# Substitutions in a minibinder against a Paraburkholderia response regulator

Target, a response regulator from Paraburkholderia: MPARPEQTAETLALGPVRLLLVDDNQDALMSLGILLELEGHSVTTASSGRDAIRLMTEARPEVAIIDVGMPDVDGFDVARAVRSDRHLDHVVLVALTGYAVESDKSRALAAGFDYHLTKPLSLERLQYILANRTGGKLGGLV

Starting minibinder: GAERLARRFIKRNPEEFLSEKEAEKFYDKFIRNYPTLREYIEEELTDEILERMMEKLLEIMKRQR

Co-folded model of the target and the binder:
């Protein structure tokens, strides 16, 4: 069974991922969500930390990409809530922070994020993160 | 840039819209989102990618009719 026509192998090697995008900027959620769906993923969006926590159980994401600088319930609050619920230990948490904020990397790791990315977001770096979550490095050519 | 691509998309696909008002909503929604996305990601948004995004946005809007 050849699972890899010359174009299909790249797409299938990563596979669809259930993503949760969390950002209080609705325009960012819509447009980035559309772009990630074009990449083959299943995307749910949350415009607040409170909704993000609820959707962790309702949408059952494999990876959550969370803008940490939200009002009220911020991204660090979301990460701590997720990590206090052992039924959500499997969720890969990616922190998305403002440019050149190195202290936020330490804070993100302390709050329970697995990865940290700065804005503007590298889609290439994100694909690397998604590939690593599927059993190490066996999901792609790297 | 993005405004011309969106107008061209609408002009080339008139049957995809129920009315001029729906076409205007599509245009406004796409144009509102594009500058934010450009700030959000490192990669260049080629005309091909933008056209595919417009096709997806239209699909979403049709499901909400």
């Amino acid at each position: 069974m050849p699972a890899r026509p010359e174009q299909t192998a790249e797409t299938l090697a990563l596979g669809p991922v259930r993503l949760l995008l969390v950002d209080d900027n609705q325009d960012a959620l819509m447009s980035l969500g559309i772009l990630l769906e074009l990449e083959g993923h299943s995307v749910t969006t949350a415009s607040s930390g409170r909704d993000a926590i609820r959707l962790m159980t309702e949408a059952r994401p494999e990876v959550a990409i969370i803008d940490v600088g939200m009002p009220d319930v911020d991204g660090f609050d979301v990460a701590r809530a997720v990590r206090s619920d052992r039924h959500l230990d499997h969720v890969v948490l990616v922190a998305l922070t403002g440019y050149a904020v190195e202290s936020d990397k330490s804070r993100a790791l302390a709050a329970g994020f697995d990865y940290h990315l700065t804005k503007p977001l590298s889609l290439e770096r994100l694909q690397y993160i998604l590939a690593n979550r599927t059993g190490g490095k066996l999901g792609g050519l790297v | 840039g993005a405004e011309r691509l969106a107008r061209r998309f609408i002009k080339r696909n008139p049957e995809e819209f129920l009315s001029e008002k729906e076409a205007e909503k599509f245009y406004d929604k796409f144009i509102r989102n594009y500058p934010t996305l450009r700030e959000y990601i490192e990669e260049e948004l080629t005309d091909e990618i933008l056209e595919r995004m417009m096709e997806k946005l239209l699909e979403i809007m049709k499901r909400q009719r």

Every structure and binding outcome here is a computed prediction, not a measurement.

## Round 1: K56Y

True or false: K56Y is predicted to outperform the starting design, our first baseline.

Result: False, the two tie. In the binder's third helix, K56 lies against target I34, E37 and L38 and forms a salt bridge with E37. Tyrosine covers the same residues and hydrogen-bonds to E37 instead, apparently an even trade. The baseline keeps K56.

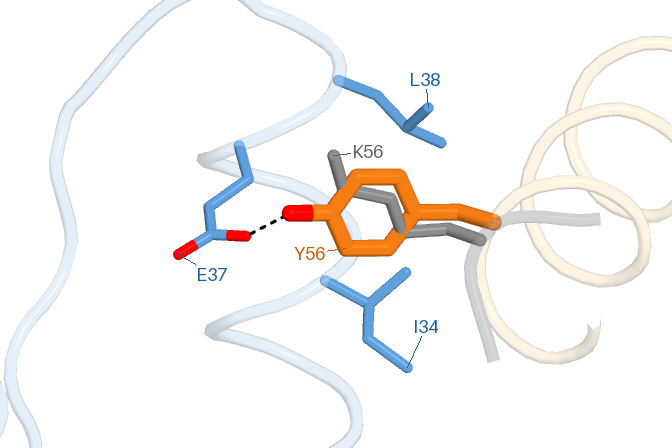
K56Y beside target I34, E37 and L38, with the old side chain gray, the new one orange and target residues blue. Throughout, dashed lines are the polar contacts of just the one model drawn; a bond that most other predictions lack is treated as absent in the text.

## Round 2: N33G+I49L

Is it correct to say that N33G+I49L outperforms the baseline in predicted binding?

Result: Correct, and both substitutions are carried forward. In the binder's second helix, N33 rests on target D27 and M30, whereas glycine hydrogen-bonds through its backbone to target S31. In the third helix, I49 only grazes target L35 and L38, while leucine settles against L35. A closer approach of the helices, better hydrophobic contact, or both may explain the gain.

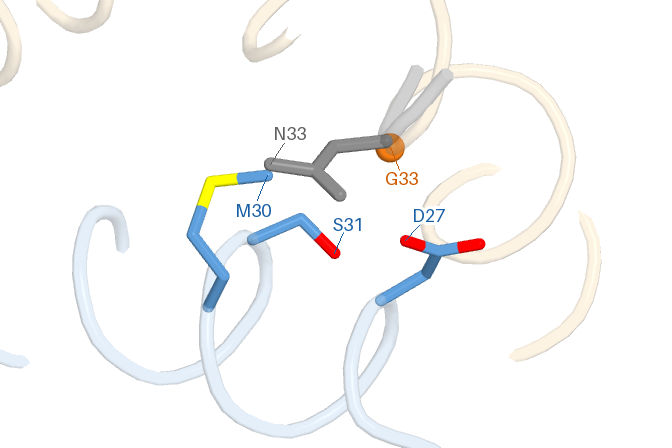
N33G with target D27, M30 and S31.

## Round 3: K29F+E43V

Does predicted binding rise after K29F+E43V?

Result: No, it stays flat, and neither is kept. Phenylalanine in the second helix makes fuller contact with target M30 than lysine does. In the binder's loop, valine gives up E43's hydrogen bonds to target S122 and the backbone of L123 and E124. Gains along the helix may offset that loss.

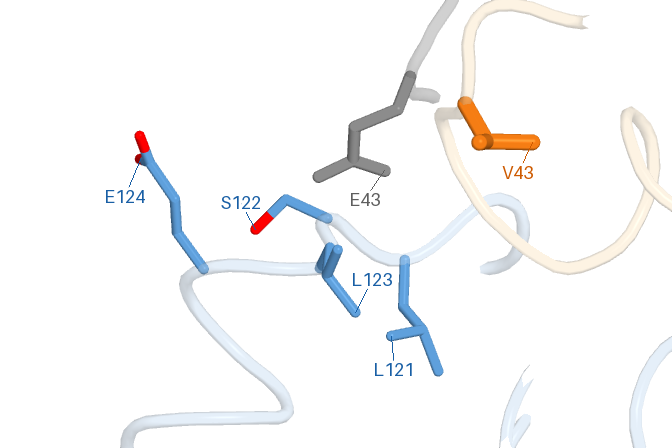
E43V with target L121, S122, L123 and E124.

## Round 4: I41T+E42M

Is I41T+E42M expected to bind less well than the baseline?

Result: Yes, less well, so both are dropped. Loop residue I41 touches target L35 and L123. Threonine hydrogen-bonds to the target L121 backbone but loses L123, and binder E43's hold also loosens. M42 retains the glutamate's contacts with target P120 through S122, so suspicion falls on placing polar threonine among leucines.

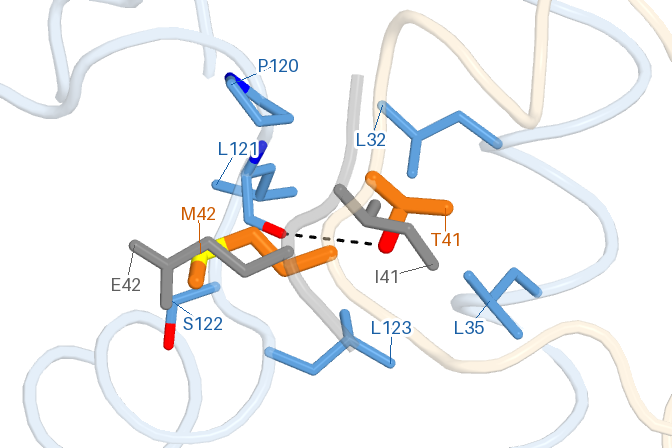
I41T+E42M with target L32, L35 and P120 through L123.

## Round 5: L37W+E39D

True or false: L37W+E39D is predicted to outperform the baseline.

Result: False, it underperforms badly and is discarded. From the second helix, binder L37 sits against target S31 and L32. Tryptophan hydrogen-bonds to the S31 backbone and reaches I34 and L35, but leaves L32. Binder position 39 is peripheral with either acid. The bulky ring plausibly disturbs the fit, though the pair does not isolate it.

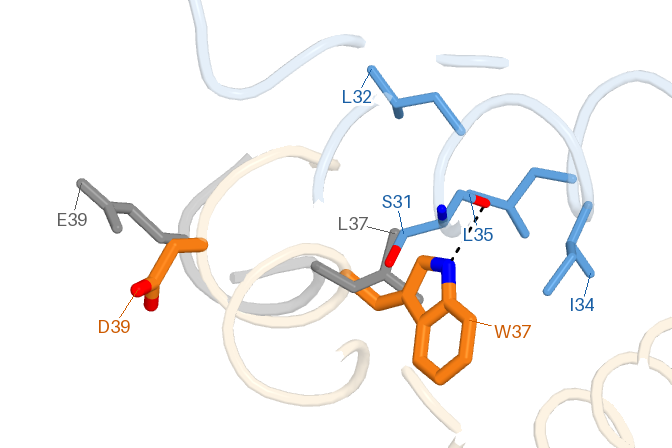
L37W+E39D near target S31, L32, I34 and L35, with the old binder laid onto the new pose.

## Round 6: G33R

Is it correct to say that G33R outperforms the baseline in predicted binding?

Result: Incorrect; it falls far behind, and G33 stays. Arginine touches target M30 and forms a salt bridge with target D27, but the backbone hydrogen bond to target S31 disappears. Close approach here seems to be worth more than an added charge pair.

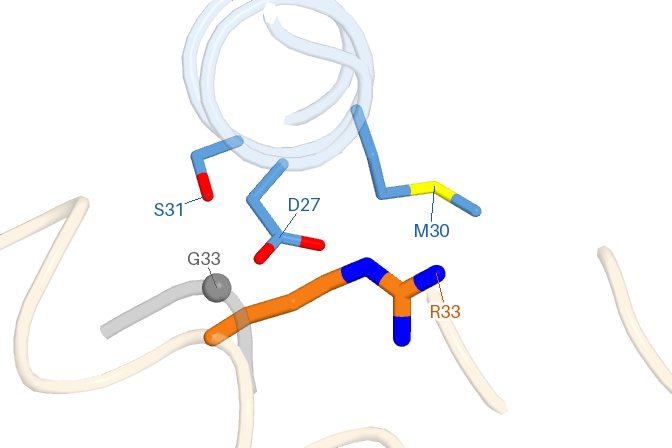
G33R with target D27, M30 and S31.

## Round 7: Y40V

Does predicted binding rise after Y40V?

Result: No, it falls, and valine is rejected. At the end of the binder's second helix, Y40 hydrogen-bonds to target D23 and D67 and contacts A28, L96 and K119. Valine retains only the backbone-to-backbone hydrogen bond with target L121. It is probably too short to fill this site.

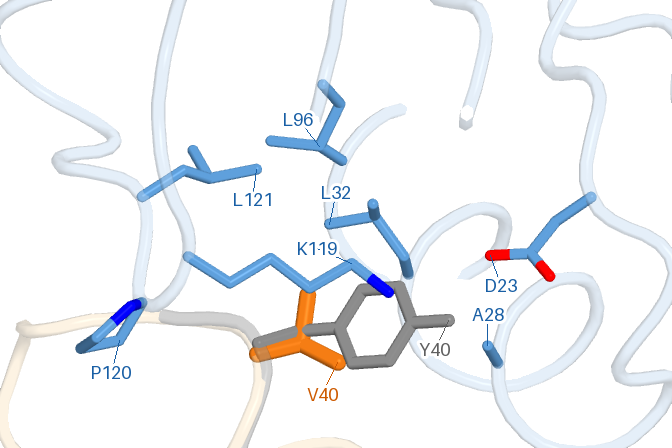
Y40V with target D23, A28, L32, L96, K119 and L121.

## Round 8: R32Y+E43Y

Is R32Y+E43Y expected to bind less well than the baseline?

Result: Yes, far less well, and neither is kept. In the baseline, second-helix R32 forms a salt bridge with target D27, and E43 grips target S122 through E124. The variant cannot be placed reliably on the target, so its contacts are unknown. Removing both polar anchors together may be too much.

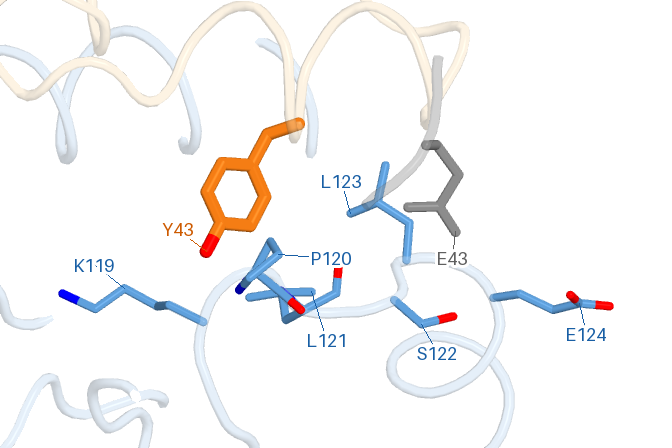
E43Y near target K119 through E124, with the variant laid onto the earlier design's pose.

## Round 9: E42M

True or false: E42M on its own is predicted to outperform the baseline.

Result: False, they tie, and the baseline stands. Both side chains lie along target P120, L121 and S122, and the backbone hydrogen bond to L121 persists. The charge appears dispensable, which points to I41T as the likelier cause of the loss in round 4.

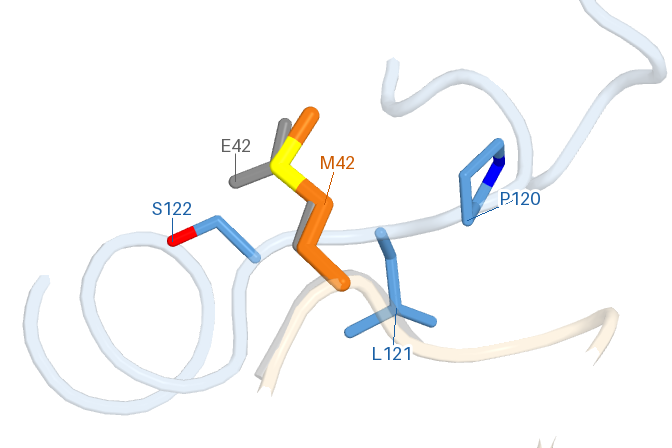
E42M with target P120, L121 and S122.

## Round 10: E42Q+I60L

Is it correct to say that E42Q+I60L outperforms the baseline in predicted binding?

Result: Incorrect; performance is on par, and neither is adopted. Glutamine keeps the existing loop contacts and adds a hydrogen bond to the target P120 backbone, without evident benefit. At position 60 in the third helix, both isoleucine and leucine merely brush target I34 and E37.

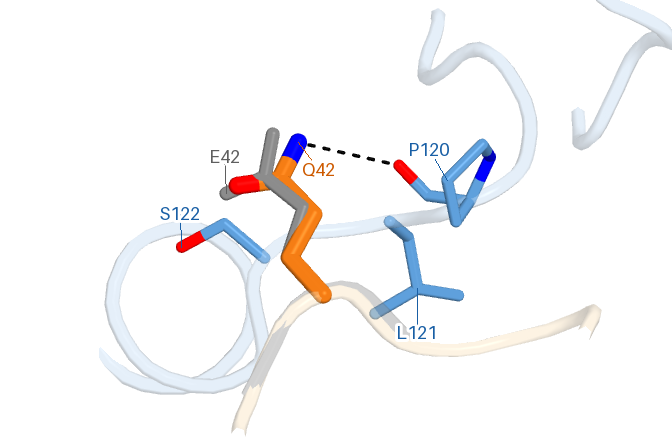
E42Q with target P120, L121 and S122.

## Round 11: I41V+R63M

Does predicted binding rise after I41V+R63M?

Result: No, it stays flat, so the baseline holds. Valine keeps target L123 but loses target L35, which binder L37 now touches. Methionine removes the salt bridge between R63, late in the third helix, and target E37. That bridge seems optional, and a smaller hydrophobic residue at binder position 41 seems tolerable.

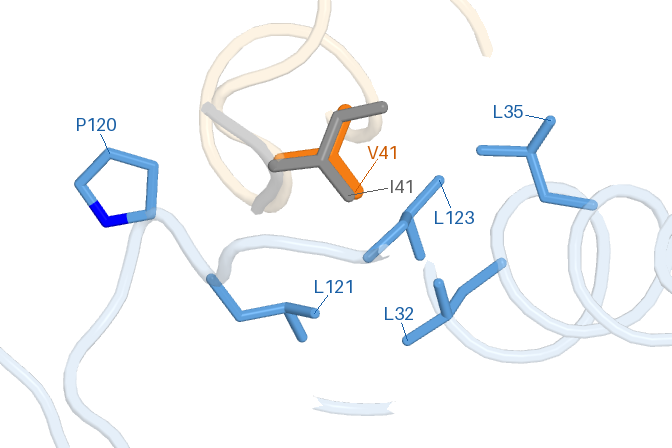
I41V with target L32, L35, P120, L121 and L123.

## Round 12: I41L+R52V

Is I41L+R52V expected to bind less well than the baseline?

Result: Yes, far less well, and both are dropped. L41 shifts from target L35 to L121 while keeping L123. In the third helix, V52 touches target L38 as arginine does, and binder R63 loses its salt bridge. These modest changes do not explain so large a fall.

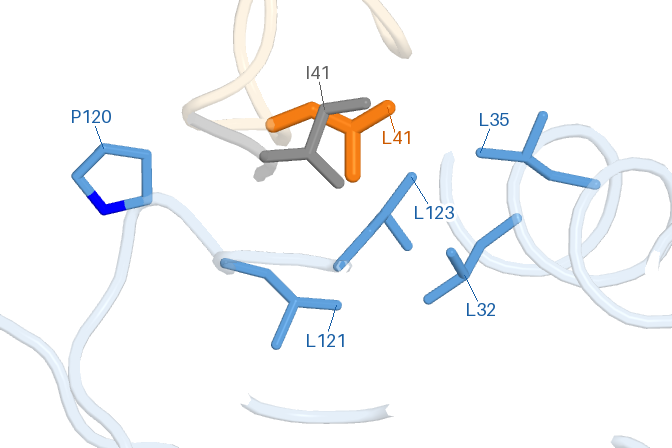
I41L with target L32, L35, P120, L121 and L123.

## Round 13: L37F+M53F

True or false: L37F+M53F is predicted to outperform the baseline.

Result: False, it underperforms and is set aside. F37 trades target L32 for L35, while third-helix F53 adds target S31 to methionine's contacts with I34 and L35. Binder R32 loses its salt bridge, and binder Y40 its bond to target D67. Two rigid rings over the same patch may crowd the interface.

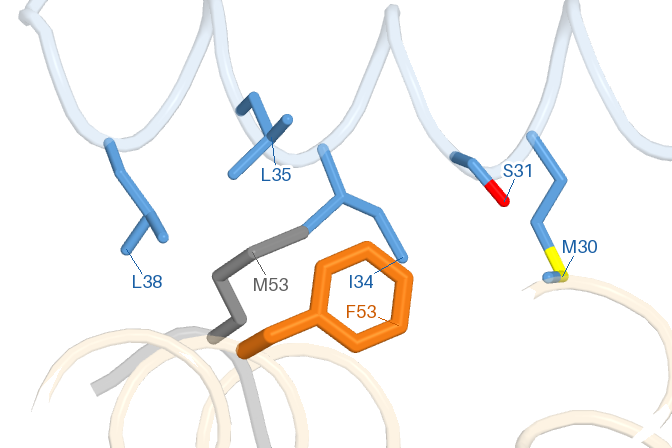
M53F with target M30, S31, I34, L35 and L38.

## Round 14: Y40L+E42T

Is it correct to say that Y40L+E42T outperforms the baseline in predicted binding?

Result: Correct, and the pair joins the baseline. Leucine gives up tyrosine's hydrogen bonds to target D23 and D67 but contacts target A28, L32 and K119, a reach valine lacks. T42 rests against target P120, and both positions keep their backbone bonds to target L121. Hydrophobic fit may matter more than tyrosine's hydroxyl, although neither substitution can be credited alone.

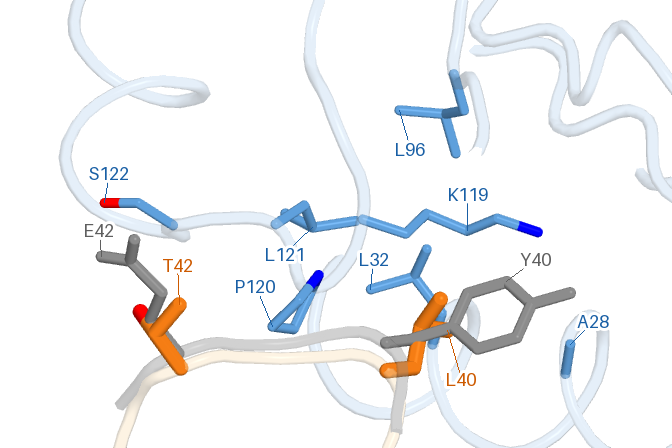
Y40L+E42T with target A28, L32, L96 and K119 through S122.

## Round 15: E43S

Does predicted binding rise after E43S?

Result: No, it falls sharply, and E43 stays. Glutamate lies along target S122 and L123 and hydrogen-bonds to the backbone of L123 and E124, whose amide groups at the start of a helix suit a carboxylate. Serine hardly reaches L123. This suggests an important anchor, although round 3 tolerates its loss, perhaps through compensation from K29F.

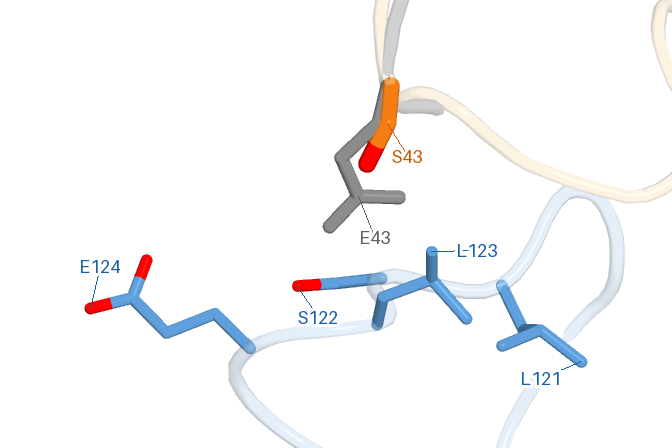
E43S with target L121, S122, L123 and E124.

## Round 16: E44P

Is E44P expected to bind less well than the baseline?

Result: No, about as well, and it is not adopted. Neither residue at this loop position makes lasting contact with the target. The loop seems to accept proline's rigidity without profiting from it.

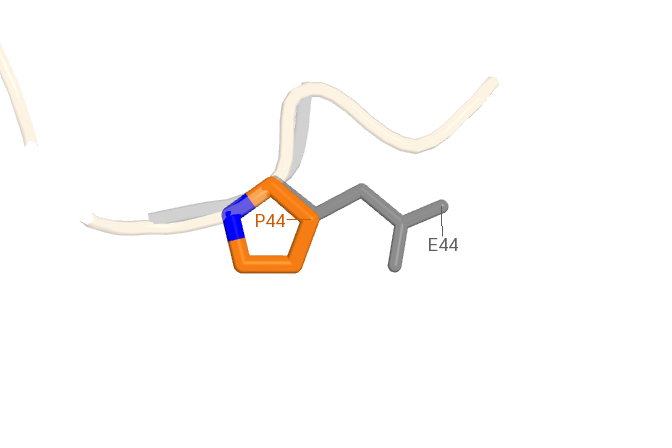
E44P, with no target residue close enough to draw.

## Round 17: R32Y+L37V

True or false: R32Y+L37V is predicted to outperform the baseline.

Result: False, it underperforms, and both are dropped. Y32 loses the salt bridge to target D27 and only skims that residue. V37 keeps target S31 but no longer reaches L35. Binder E59 also ends up near the like-charged target E37. Any of these changes could contribute.

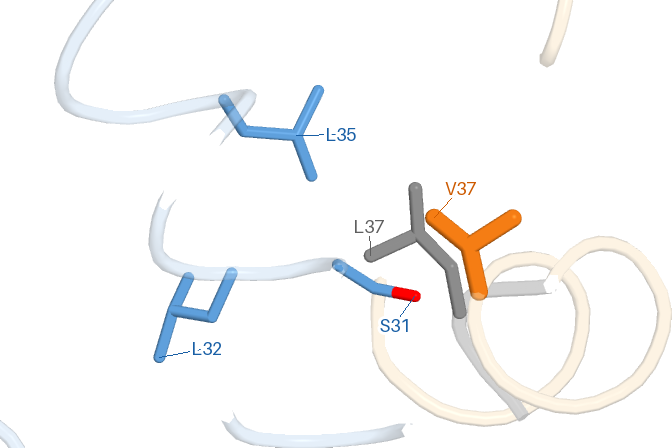
L37V with target S31, L32 and L35.

## Round 18: P35E

Is it correct to say that P35E outperforms the baseline in predicted binding?

Result: Correct, and it is carried forward. Neither residue at this second-helix position holds on to the target. Elsewhere, binder M53 gains target S31, binder L57 gains target M30, and binder K56 replaces R63 in the salt bridge to target E37. The benefit is probably indirect: proline lacks the backbone NH that a helix uses, so replacing it may help the binder sit better.

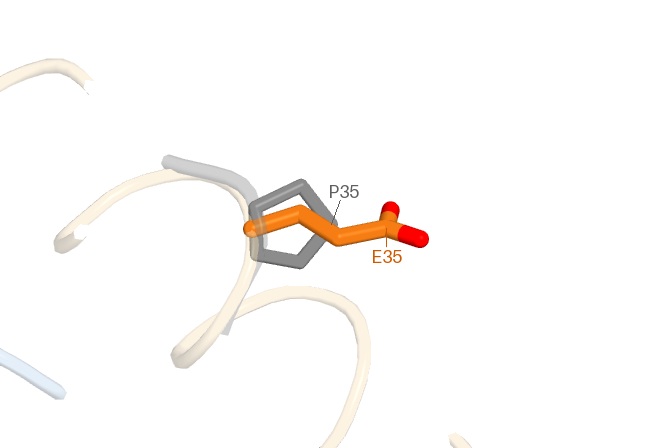
P35E, with no target residue close enough to draw.

## Round 19: L57I

Does predicted binding rise after L57I?

Result: No, it stays flat, and L57 remains. Both isomers contact target M30 and I34 from the third helix, although binder M53 loses target S31 in the variant. This spot appears indifferent to where the side chain branches.

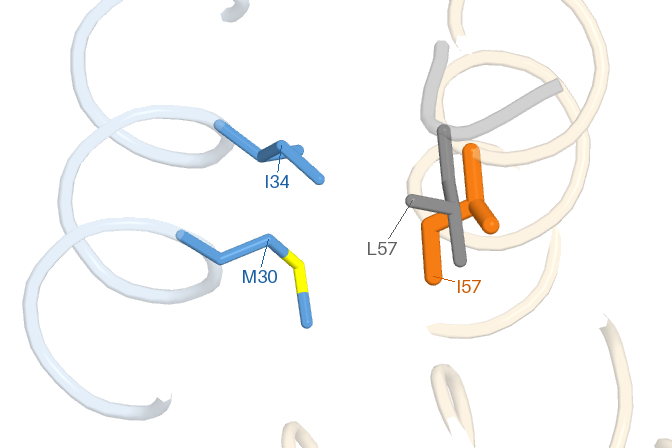
L57I with target M30 and I34.

## What the predictions favor

The best design carries N33G+P35E+Y40L+E42T+I49L. It is predicted to bind far better than the start, with a confidently modelled interface.

Final sequence: GAERLARRFIKRNPEEFLSEKEAEKFYDKFIRGYETLRELITEELTDELLERMMEKLLEIMKRQR

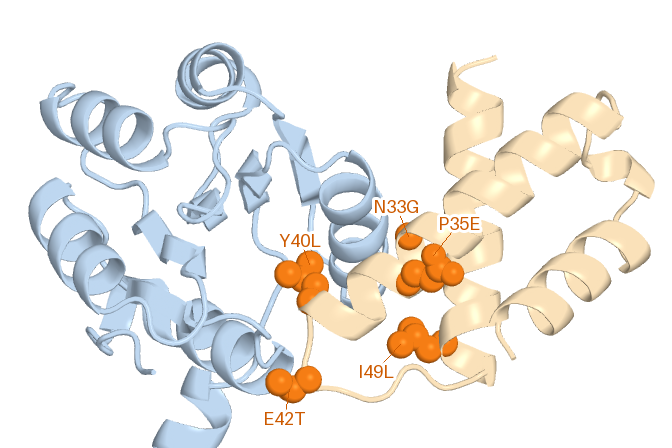
The final complex, with the target pale blue, the binder pale orange and side chains that differ from the start as orange spheres.

Along the target helix bearing M30, L32, I34, L35 and L38, the predictions favor medium-sized hydrophobic side chains: binder L37, L40, L49, M53 and L57. Glycine at binder position 33 appears to leave room for close approach to target S31. At the edges, binder R32 and K56 pair with target D27 and E37, though tyrosine serves about as well at 56.

Against target P120 through E124, the predictions favor backbone hydrogen bonds from binder positions 40 and 42, isoleucine or valine at 41, and glutamate at 43. The side chain at 42 can vary. Away from the contact surface, glutamate is preferred to proline at binder position 35.

The single substitutions to avoid are arginine at 33, valine at 40 and serine at 43. Aromatic residues or valine at 37, threonine or leucine at 41, tyrosine at 32 or 43, valine at 52 and phenylalanine at 53 also warrant caution, though each loses only as part of a pair. Overall, the predictions favor a close fit over extra bulk or added polar contacts.